# Minibinder variants against a Carnobacterium PemK/MazF family toxin

The target is a type II toxin-antitoxin system PemK/MazF family toxin from Carnobacterium.

Target sequence: MSPKQDDILFVNLNPTKGYEQSGFRPVVVVSNDVYNSFSSIRIIAPITNTNREFPLNVKLSDSLETTGTVICQHLRAIDTEQREAVFKEELPVETLEKILAIVPNLF

Starting binder sequence: SLFRRLNLSEKTYMRLAKLAPRILKGIVDDDFDDDFVDLVAEFGKIVAEYAPVPVYSKEEIREMFKEYPEASKLGMASFILRVLN

Here is the predicted structure of the unmutated complex.
């Protein structure tokens, strides 16, 4: 499977150095499908159920099986094959639009 | 609409889009060798023709990723998103 922009994946997040996060966690693919097509690497934003008051959080719709909020300021590049990514579901267009509007303006 | 602020030609967009996964692989692997530094420098140099972004020397890029690897990886990933998404 080739993960696409707006896919919610379940991925094995291991710290690159030290212990930051472990185990399988939901993430959303934010990288564009043009450059996604050249590799298994994706830029992702994590989804969490821990209520943190980040100004850039995007709450997932109640209609989705995945719950929580997208932490737009915690972007990571991951290899979705190395991280054993499993497709869960696709984001609604409205939610993806909110994430994309925030991500380009973080920096 | 979000991805049009640079007004890139299709040719320039595709050139950058092909560099991006190679740069991102170095980020995933924490492998900041001379090839990685060259890719980052090329990406930034191309974008600087279209936007007022800083152009860093290879030595500056090497130092940034050596001294501030987590910030540099995040900044580069965000930069790629800003340019190509």

All structures and changes in binding described here were computed, not measured.

## Binder helices 1 and 4 and their surroundings

The first variant changed alanine 20 to methionine, in binder helix 1, and ranked far lower than the starting design. Ala20 had rested against the target's Tyr35, whereas with methionine the complex could not be modelled with confidence. The long side chain probably had no room where a methyl group had met the ring.

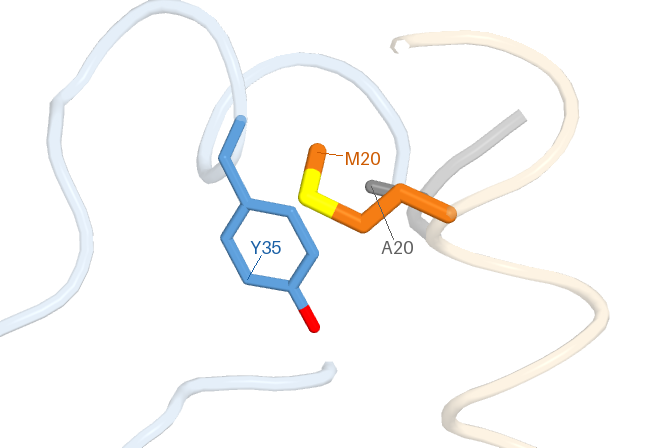
Alanine 20 to methionine beside the target's Tyr35, with the old side chain gray, the new one orange and target residues blue. These views use one predicted model apiece and draw its polar contacts as dashes; the text follows the consensus of the predictions, so the two can differ.

Changing glycine 75 to lysine, in helix 4, was predicted to boost binding, and this variant became the working design. Glycine had made no consistent contact, but lysine lay against Leu106 and Phe107 at the target's C-terminus. Nearby, the binder's Phe79 took up contact with the target's Phe107 as Leu74 and Ser78 let go of it. Lysine's long aliphatic stem may have covered these hydrophobic residues, and it also favors a helix more than glycine does.

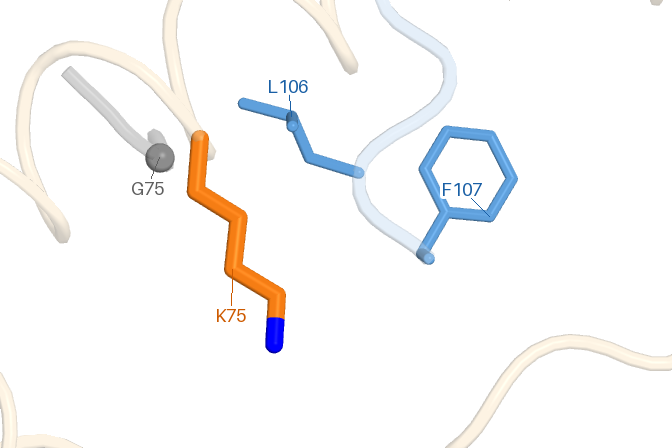
Glycine 75 to lysine, with the target's Leu106 and Phe107.

With leucine 24 to glycine, in helix 1, the design ranked far worse. Leucine had covered the target's strand residues Ile41 and Ile43, and the glycine variant had no reliable placement on the target. Removing the whole side chain plausibly both uncovered a hydrophobic patch and loosened the helix.

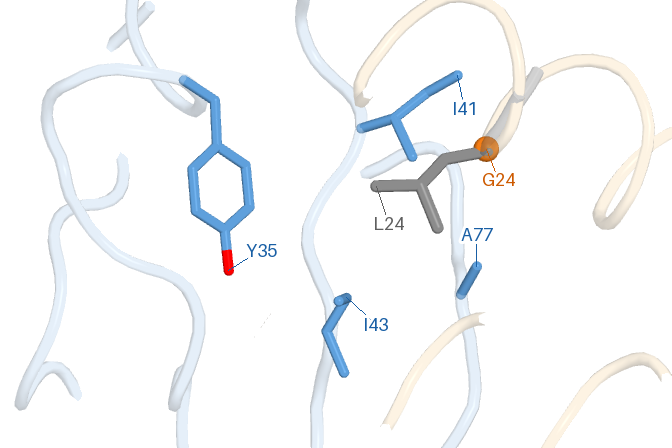
Leucine 24 to glycine, laid onto the earlier design's pose, with the target's Tyr35, Ile41, Ile43 and Ala77.

The next variant combined glycine 44 to leucine, in helix 2, with alanine 77 to leucine, in helix 4. It outperformed the working design in silico, and both edits were carried forward. Position 44 stayed off the interface. At binder position 77, alanine had touched only the target's Ile43, while leucine also reached its Leu75 and Arg76. The binder's Leu24 gained contact with the target's Tyr35, although Phe79 lost its hold on the target's Phe107. Fuller hydrophobic packing and a steadier helix 2 were both possible causes, and the edits were never separated.

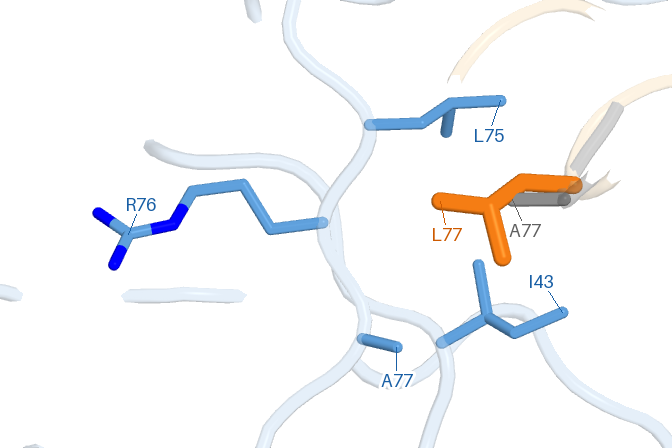
Alanine 77 to leucine in the binder, with the target's Ile43, Leu75, Arg76 and Ala77.

Aspartate 33 to asparagine left the ranking about the same and was not kept. Neither side chain in this binder loop engaged the target consistently, so the lost negative charge apparently mattered little.

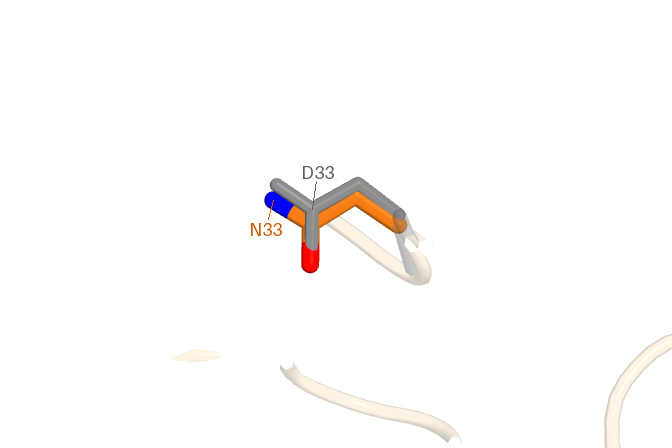
Aspartate 33 to asparagine, with no target residue close enough to be drawn.

A variant changing isoleucine 80 to glutamate, in helix 4, was predicted to bind far more weakly. Isoleucine had nestled against the target's Tyr35 and Ile43, which glutamate only grazed. The binder's Asn85 also lost its hydrogen bonds to the target's Tyr35 and to the backbone of Val30 and Asn32. A carboxylate is costly to strip of water, and this nonpolar site probably offered nothing in return.

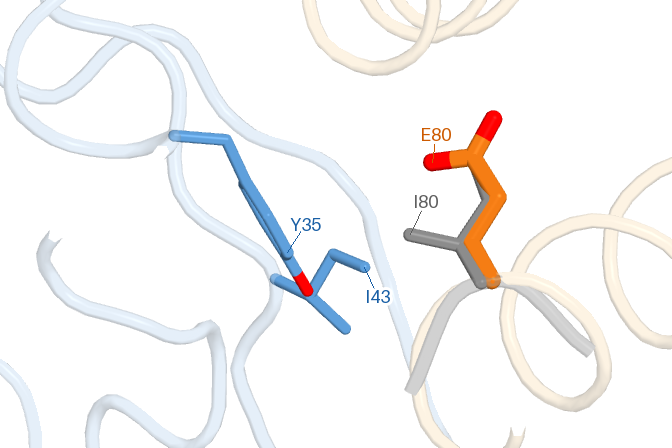
Isoleucine 80 to glutamate, with the target's Tyr35 and Ile43.

## Helix 1 along the target's helix and strands

Together, alanine 20 to glycine and proline 21 to alanine ranked lower than the working design. Gly20 scarcely reached the target's Tyr35, while Ala21 kept proline's contact with the target's Phe38. Farther away, the binder's Ile80 parted from the target's Ile43, and Asn85 lost its hydrogen bonds to the target backbone. The missing methyl at position 20 was the more obvious suspect, though this pair alone could not establish that.

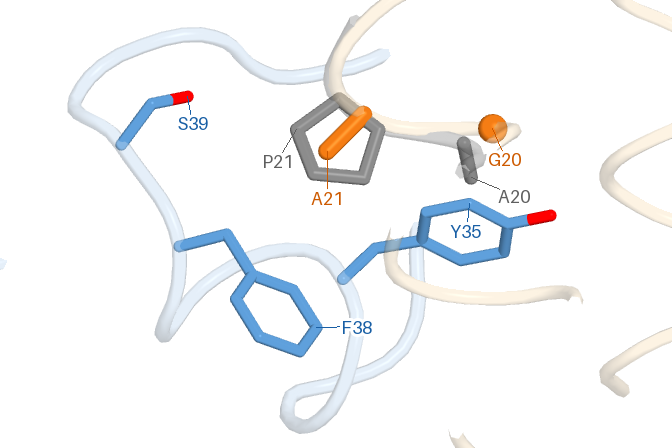
Alanine 20 to glycine and proline 21 to alanine, with the target's Tyr35, Phe38 and Ser39.

Alanine 20 to glycine, made on its own, ranked far lower. Contact with the target's Tyr35 again faded, and the binder's Asn85 traded its hydrogen bond to that tyrosine for one to the target's Gln5. Given the methionine result, the site seemed to need a side chain that was small but present. Glycine next to proline may also have weakened the helix, which could explain the smaller drop when Pro21 was replaced too.

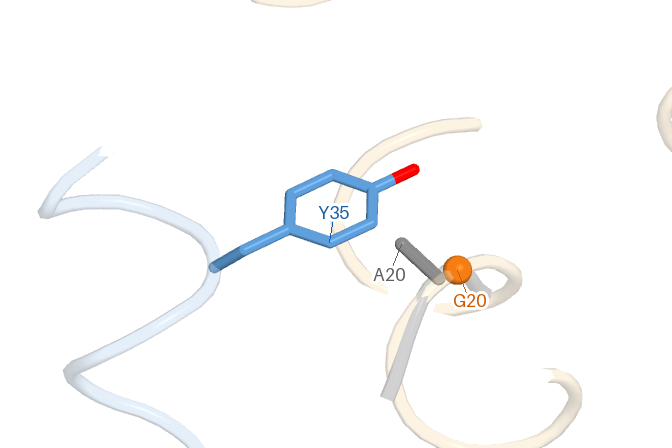
Alanine 20 to glycine, with the target's Tyr35.

Methionine 14 to tyrosine made no clear difference to predicted binding and was set aside. Methionine had spanned the target's Val34 and Phe38, while tyrosine touched only Val34. This part of helix 1 appeared able to accommodate a ring without profiting from it.

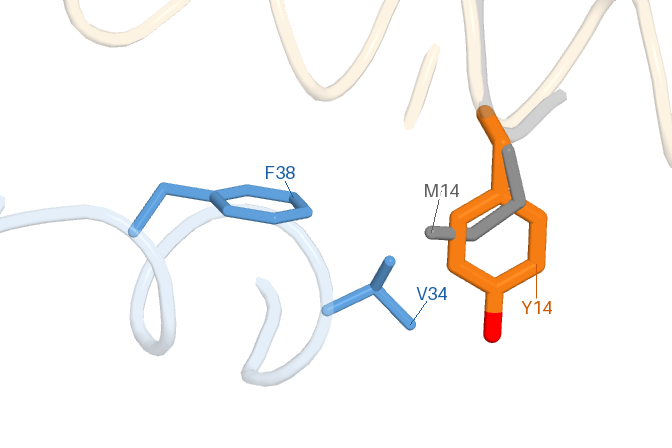
Methionine 14 to tyrosine, with the target's Val34 and Phe38.

The variant changing leucine 24 to aspartate underperformed by a wide margin in silico. In the working design, leucine bridged the target's Tyr35, Ile41 and Ile43, but with aspartate no dependable binding arrangement emerged. As at binder position 80, the likely problem was a negative charge facing hydrophobic side chains.

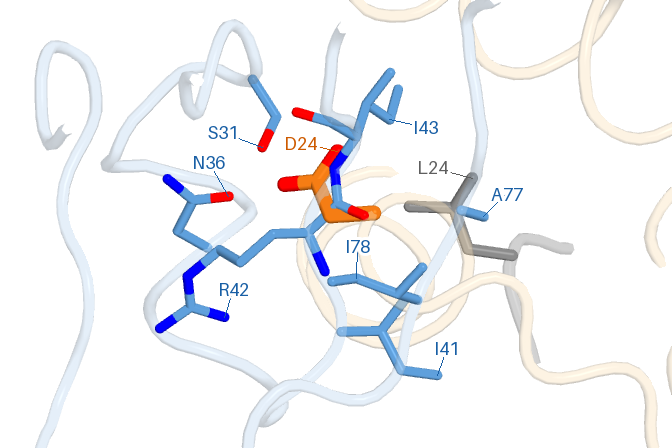
Leucine 24 to aspartate, laid onto the earlier design's pose, with target residues including Ile41, Arg42 and Ile43.

Pairing alanine 17 to lysine with valine 28 to tyrosine was predicted to diminish binding sharply. Ala17 had touched the target's Tyr35, whereas lysine lay against its Val34 and Phe38, and the binder's Tyr13 and Met14 lost their packing there. Val28 had met the target's Ile41, Ala77 and Ile78. Tyrosine gave up Ile41, reached Asp79 and hydrogen-bonded to Gln82 and Arg83 on the target. The added bulk may have displaced helix 1 despite the new bonds, but neither edit could be blamed individually.

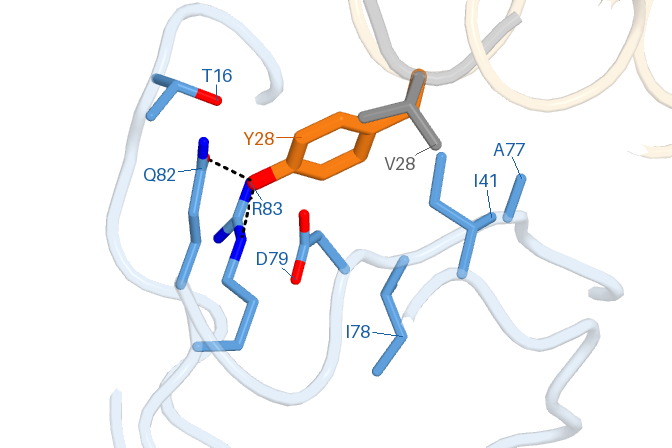
Valine 28 to tyrosine, with target residues including Ile41, Ala77, Ile78, Asp79, Gln82 and Arg83.

## Helix 2 and the target's strand surface

Valine 47 to alanine, in helix 2, ranked higher, and this variant became the working design. Neither residue made a lasting contact with the target, yet the contacts of helix 4 shifted. The binder's Ser78 and Arg82 gained hydrogen bonds to the backbone of the target's Leu106 and Pro104, respectively, and Leu81 moved from the target's Ser31 to Pro104. The binder's Asn85 lost its bond to the target's Tyr35. The effect was presumably indirect, with the smaller side chain letting the helices settle differently.

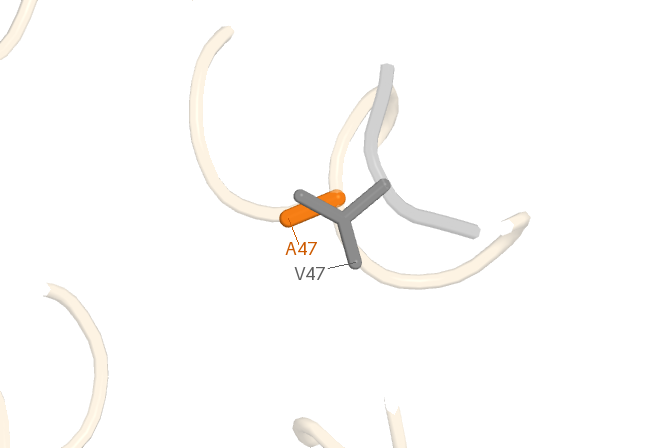
Valine 47 to alanine, with no target residue close enough to be drawn.

With valine 28 to aspartate, the design ranked about level with the working design, which stayed unchanged. Aspartate lost the target's Ile41, kept its Ala77 and Ile78, and hydrogen-bonded to the backbone of its Asp79. The binder's Leu24 and Ile27 also came against the target's Ala77. A charge was probably tolerable here because a polar partner lay within reach.

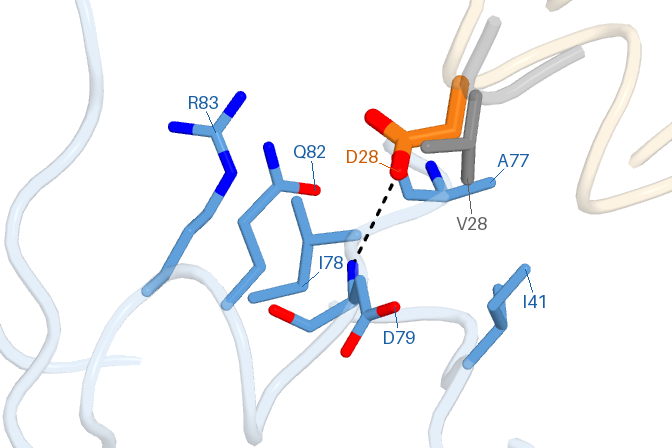
Valine 28 to aspartate, with the target's Ile41, Ala77, Ile78, Asp79, Gln82 and Arg83.

A variant combining leucine 24 to alanine with phenylalanine 79 to leucine ranked much the same and was not adopted. Ala24 only brushed the target's Tyr35, Ile41 and Ala77, and Leu79 lost phenylalanine's already faint contact with the target's Phe107. The binder's Ala17 replaced Pro21 against the target's Phe38. Leucine's full bulk at position 24 thus seemed dispensable, at least in this background. Unlike glycine or aspartate, alanine supports a helix and presents an uncharged methyl group.

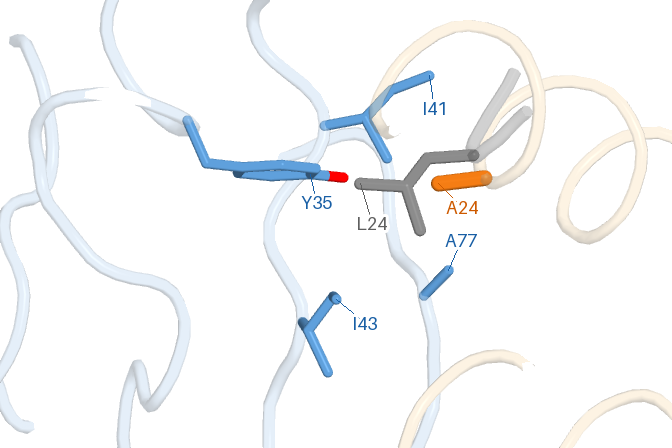
Leucine 24 to alanine, with the target's Tyr35, Ile41, Ile43 and Ala77.

## The binder's N-terminus, helix 1 and helix 4

Lysine 18 to arginine, in helix 1, had little effect on predicted binding, so lysine stayed. Both residues lay against the target's Phe38, consistent with either long, positively charged side chain being able to cover the ring.

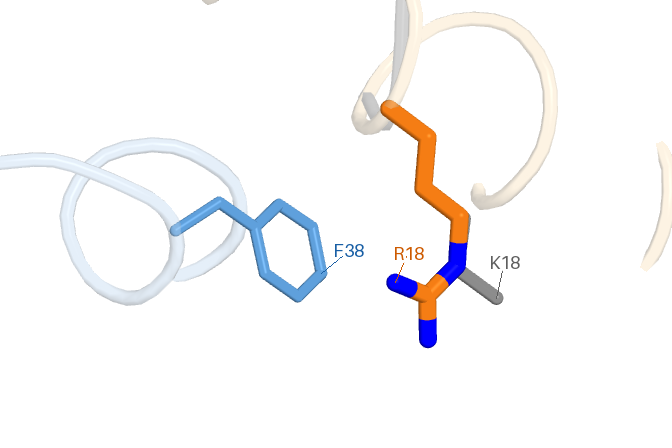
Lysine 18 to arginine, with the target's Phe38.

Changing serine 1 to alanine and leucine 2 to alanine also left the ranking essentially unchanged, and neither edit was retained. Ser1 had no regular partner, and Leu2 had only skimmed the target's Asn32. Neither alanine engaged the target, suggesting that the binder's tip contributed little.

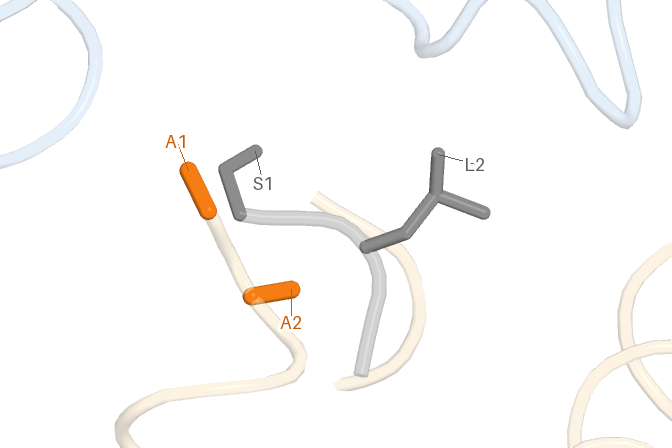
Serine 1 to alanine and leucine 2 to alanine, with the old binder laid onto the new pose and no target residue close enough to be drawn.

Proline 21 to valine performed about equally in silico and was not carried forward. Valine made the same contacts with the target's Tyr35 and Phe38. A compact nonpolar side chain seemed sufficient, with no special need for proline's ring.

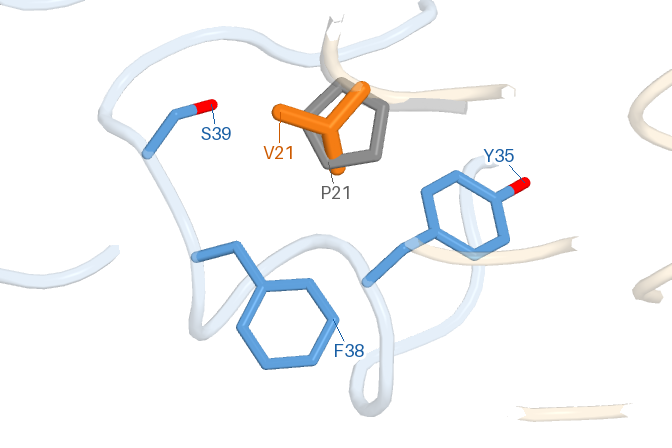
Proline 21 to valine, with the target's Tyr35, Phe38 and Ser39.

Leucine 24 to alanine, this time with valine 28 to glutamate, ranked about even, and the working design stood. Ala24 again made only glancing contacts. Glu28 lost the target's Ile41 but kept Ala77 and Ile78, hydrogen-bonded to the backbone of Asp79 and formed a salt bridge with the target's Arg83. These polar gains may have offset lost packing, but exposed salt bridges often add little.

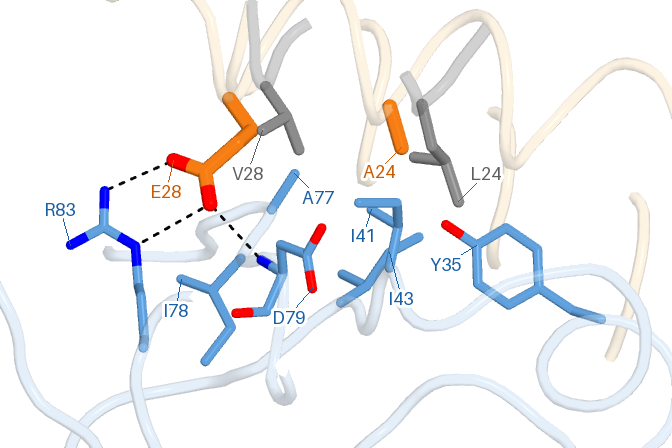
Leucine 24 to alanine and valine 28 to glutamate, with target residues including Tyr35, Ile41, Ala77, Asp79 and Arg83.

A variant changing leucine 74 to tryptophan and arginine 82 to isoleucine, both in helix 4, ranked far worse. Leu74 had touched the target's Leu75 and Phe107. Tryptophan kept Phe107, exchanged Leu75 for Leu106 and hydrogen-bonded to the backbone of the target's Gln73. Ile82 lay against the target's Pro104 and Phe107 but could not reproduce arginine's hydrogen bonds to their backbone. The binder's Lys75 also lost the target's Phe107, and Ser78 lost its bonds to the target's Val103 and Pro104. Disruption of this network was a likely cause, though each edit's share remained unknown.

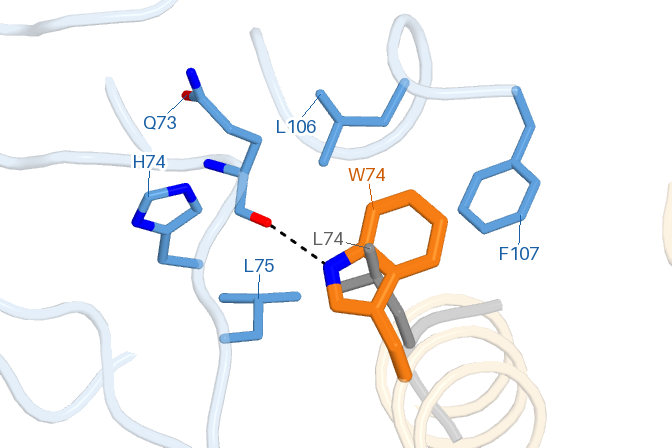
Leucine 74 to tryptophan, with the target's Gln73, His74, Leu75, Leu106 and Phe107.

## The whole interface

The best design carried glycine 44 to leucine, valine 47 to alanine, glycine 75 to lysine and alanine 77 to leucine. It ranked far higher than the start, and its interface was modelled with confidence.

Final binder sequence: SLFRRLNLSEKTYMRLAKLAPRILKGIVDDDFDDDFVDLVAEFLKIAAEYAPVPVYSKEEIREMFKEYPEASKLKMLSFILRVLN

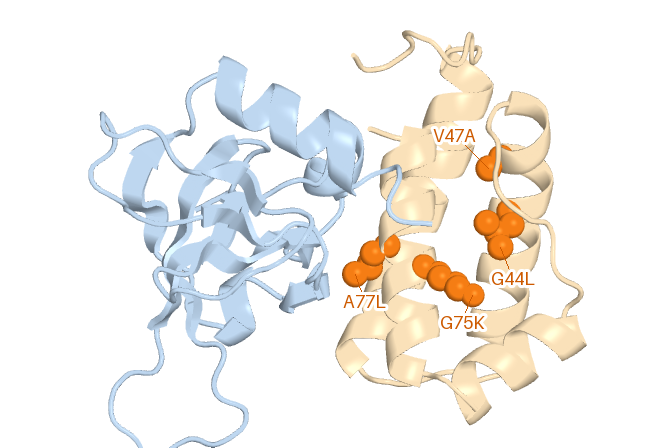
The final complex, with the target pale blue, the binder pale orange and side chains that differ from the start as orange spheres.

The predictions favored nonpolar cover over the target's Tyr35, Ile41, Ile43 and Leu75, supplied by binder positions 20, 24, 77, 80, 81 and 84. Position 20 preferred alanine to both methionine and glycine. Position 24 accepted leucine or, in paired edits, alanine. Isoleucine suited position 80, and leucine at 77 belonged to an improving pair.

At the target's C-terminus, the predictions favored lysine over glycine at binder position 75. The best design also had Leu74 against the target's Phe107, with Ser78 and Arg82 hydrogen-bonding to the nearby target backbone. Away from the interface, alanine was preferred to valine at binder position 47. Binder positions 14, 18 and 21 tolerated the substitutions tried, and position 28 accepted acidic side chains without a net gain.

The predictions argued against glycine at binder positions 20 and 24, acids at 24 and 80, and extra bulk at 20. They also disfavored Lys17 with Tyr28 and Trp74 with Ile82, pairs whose new contacts came at the expense of their neighbors' existing ones.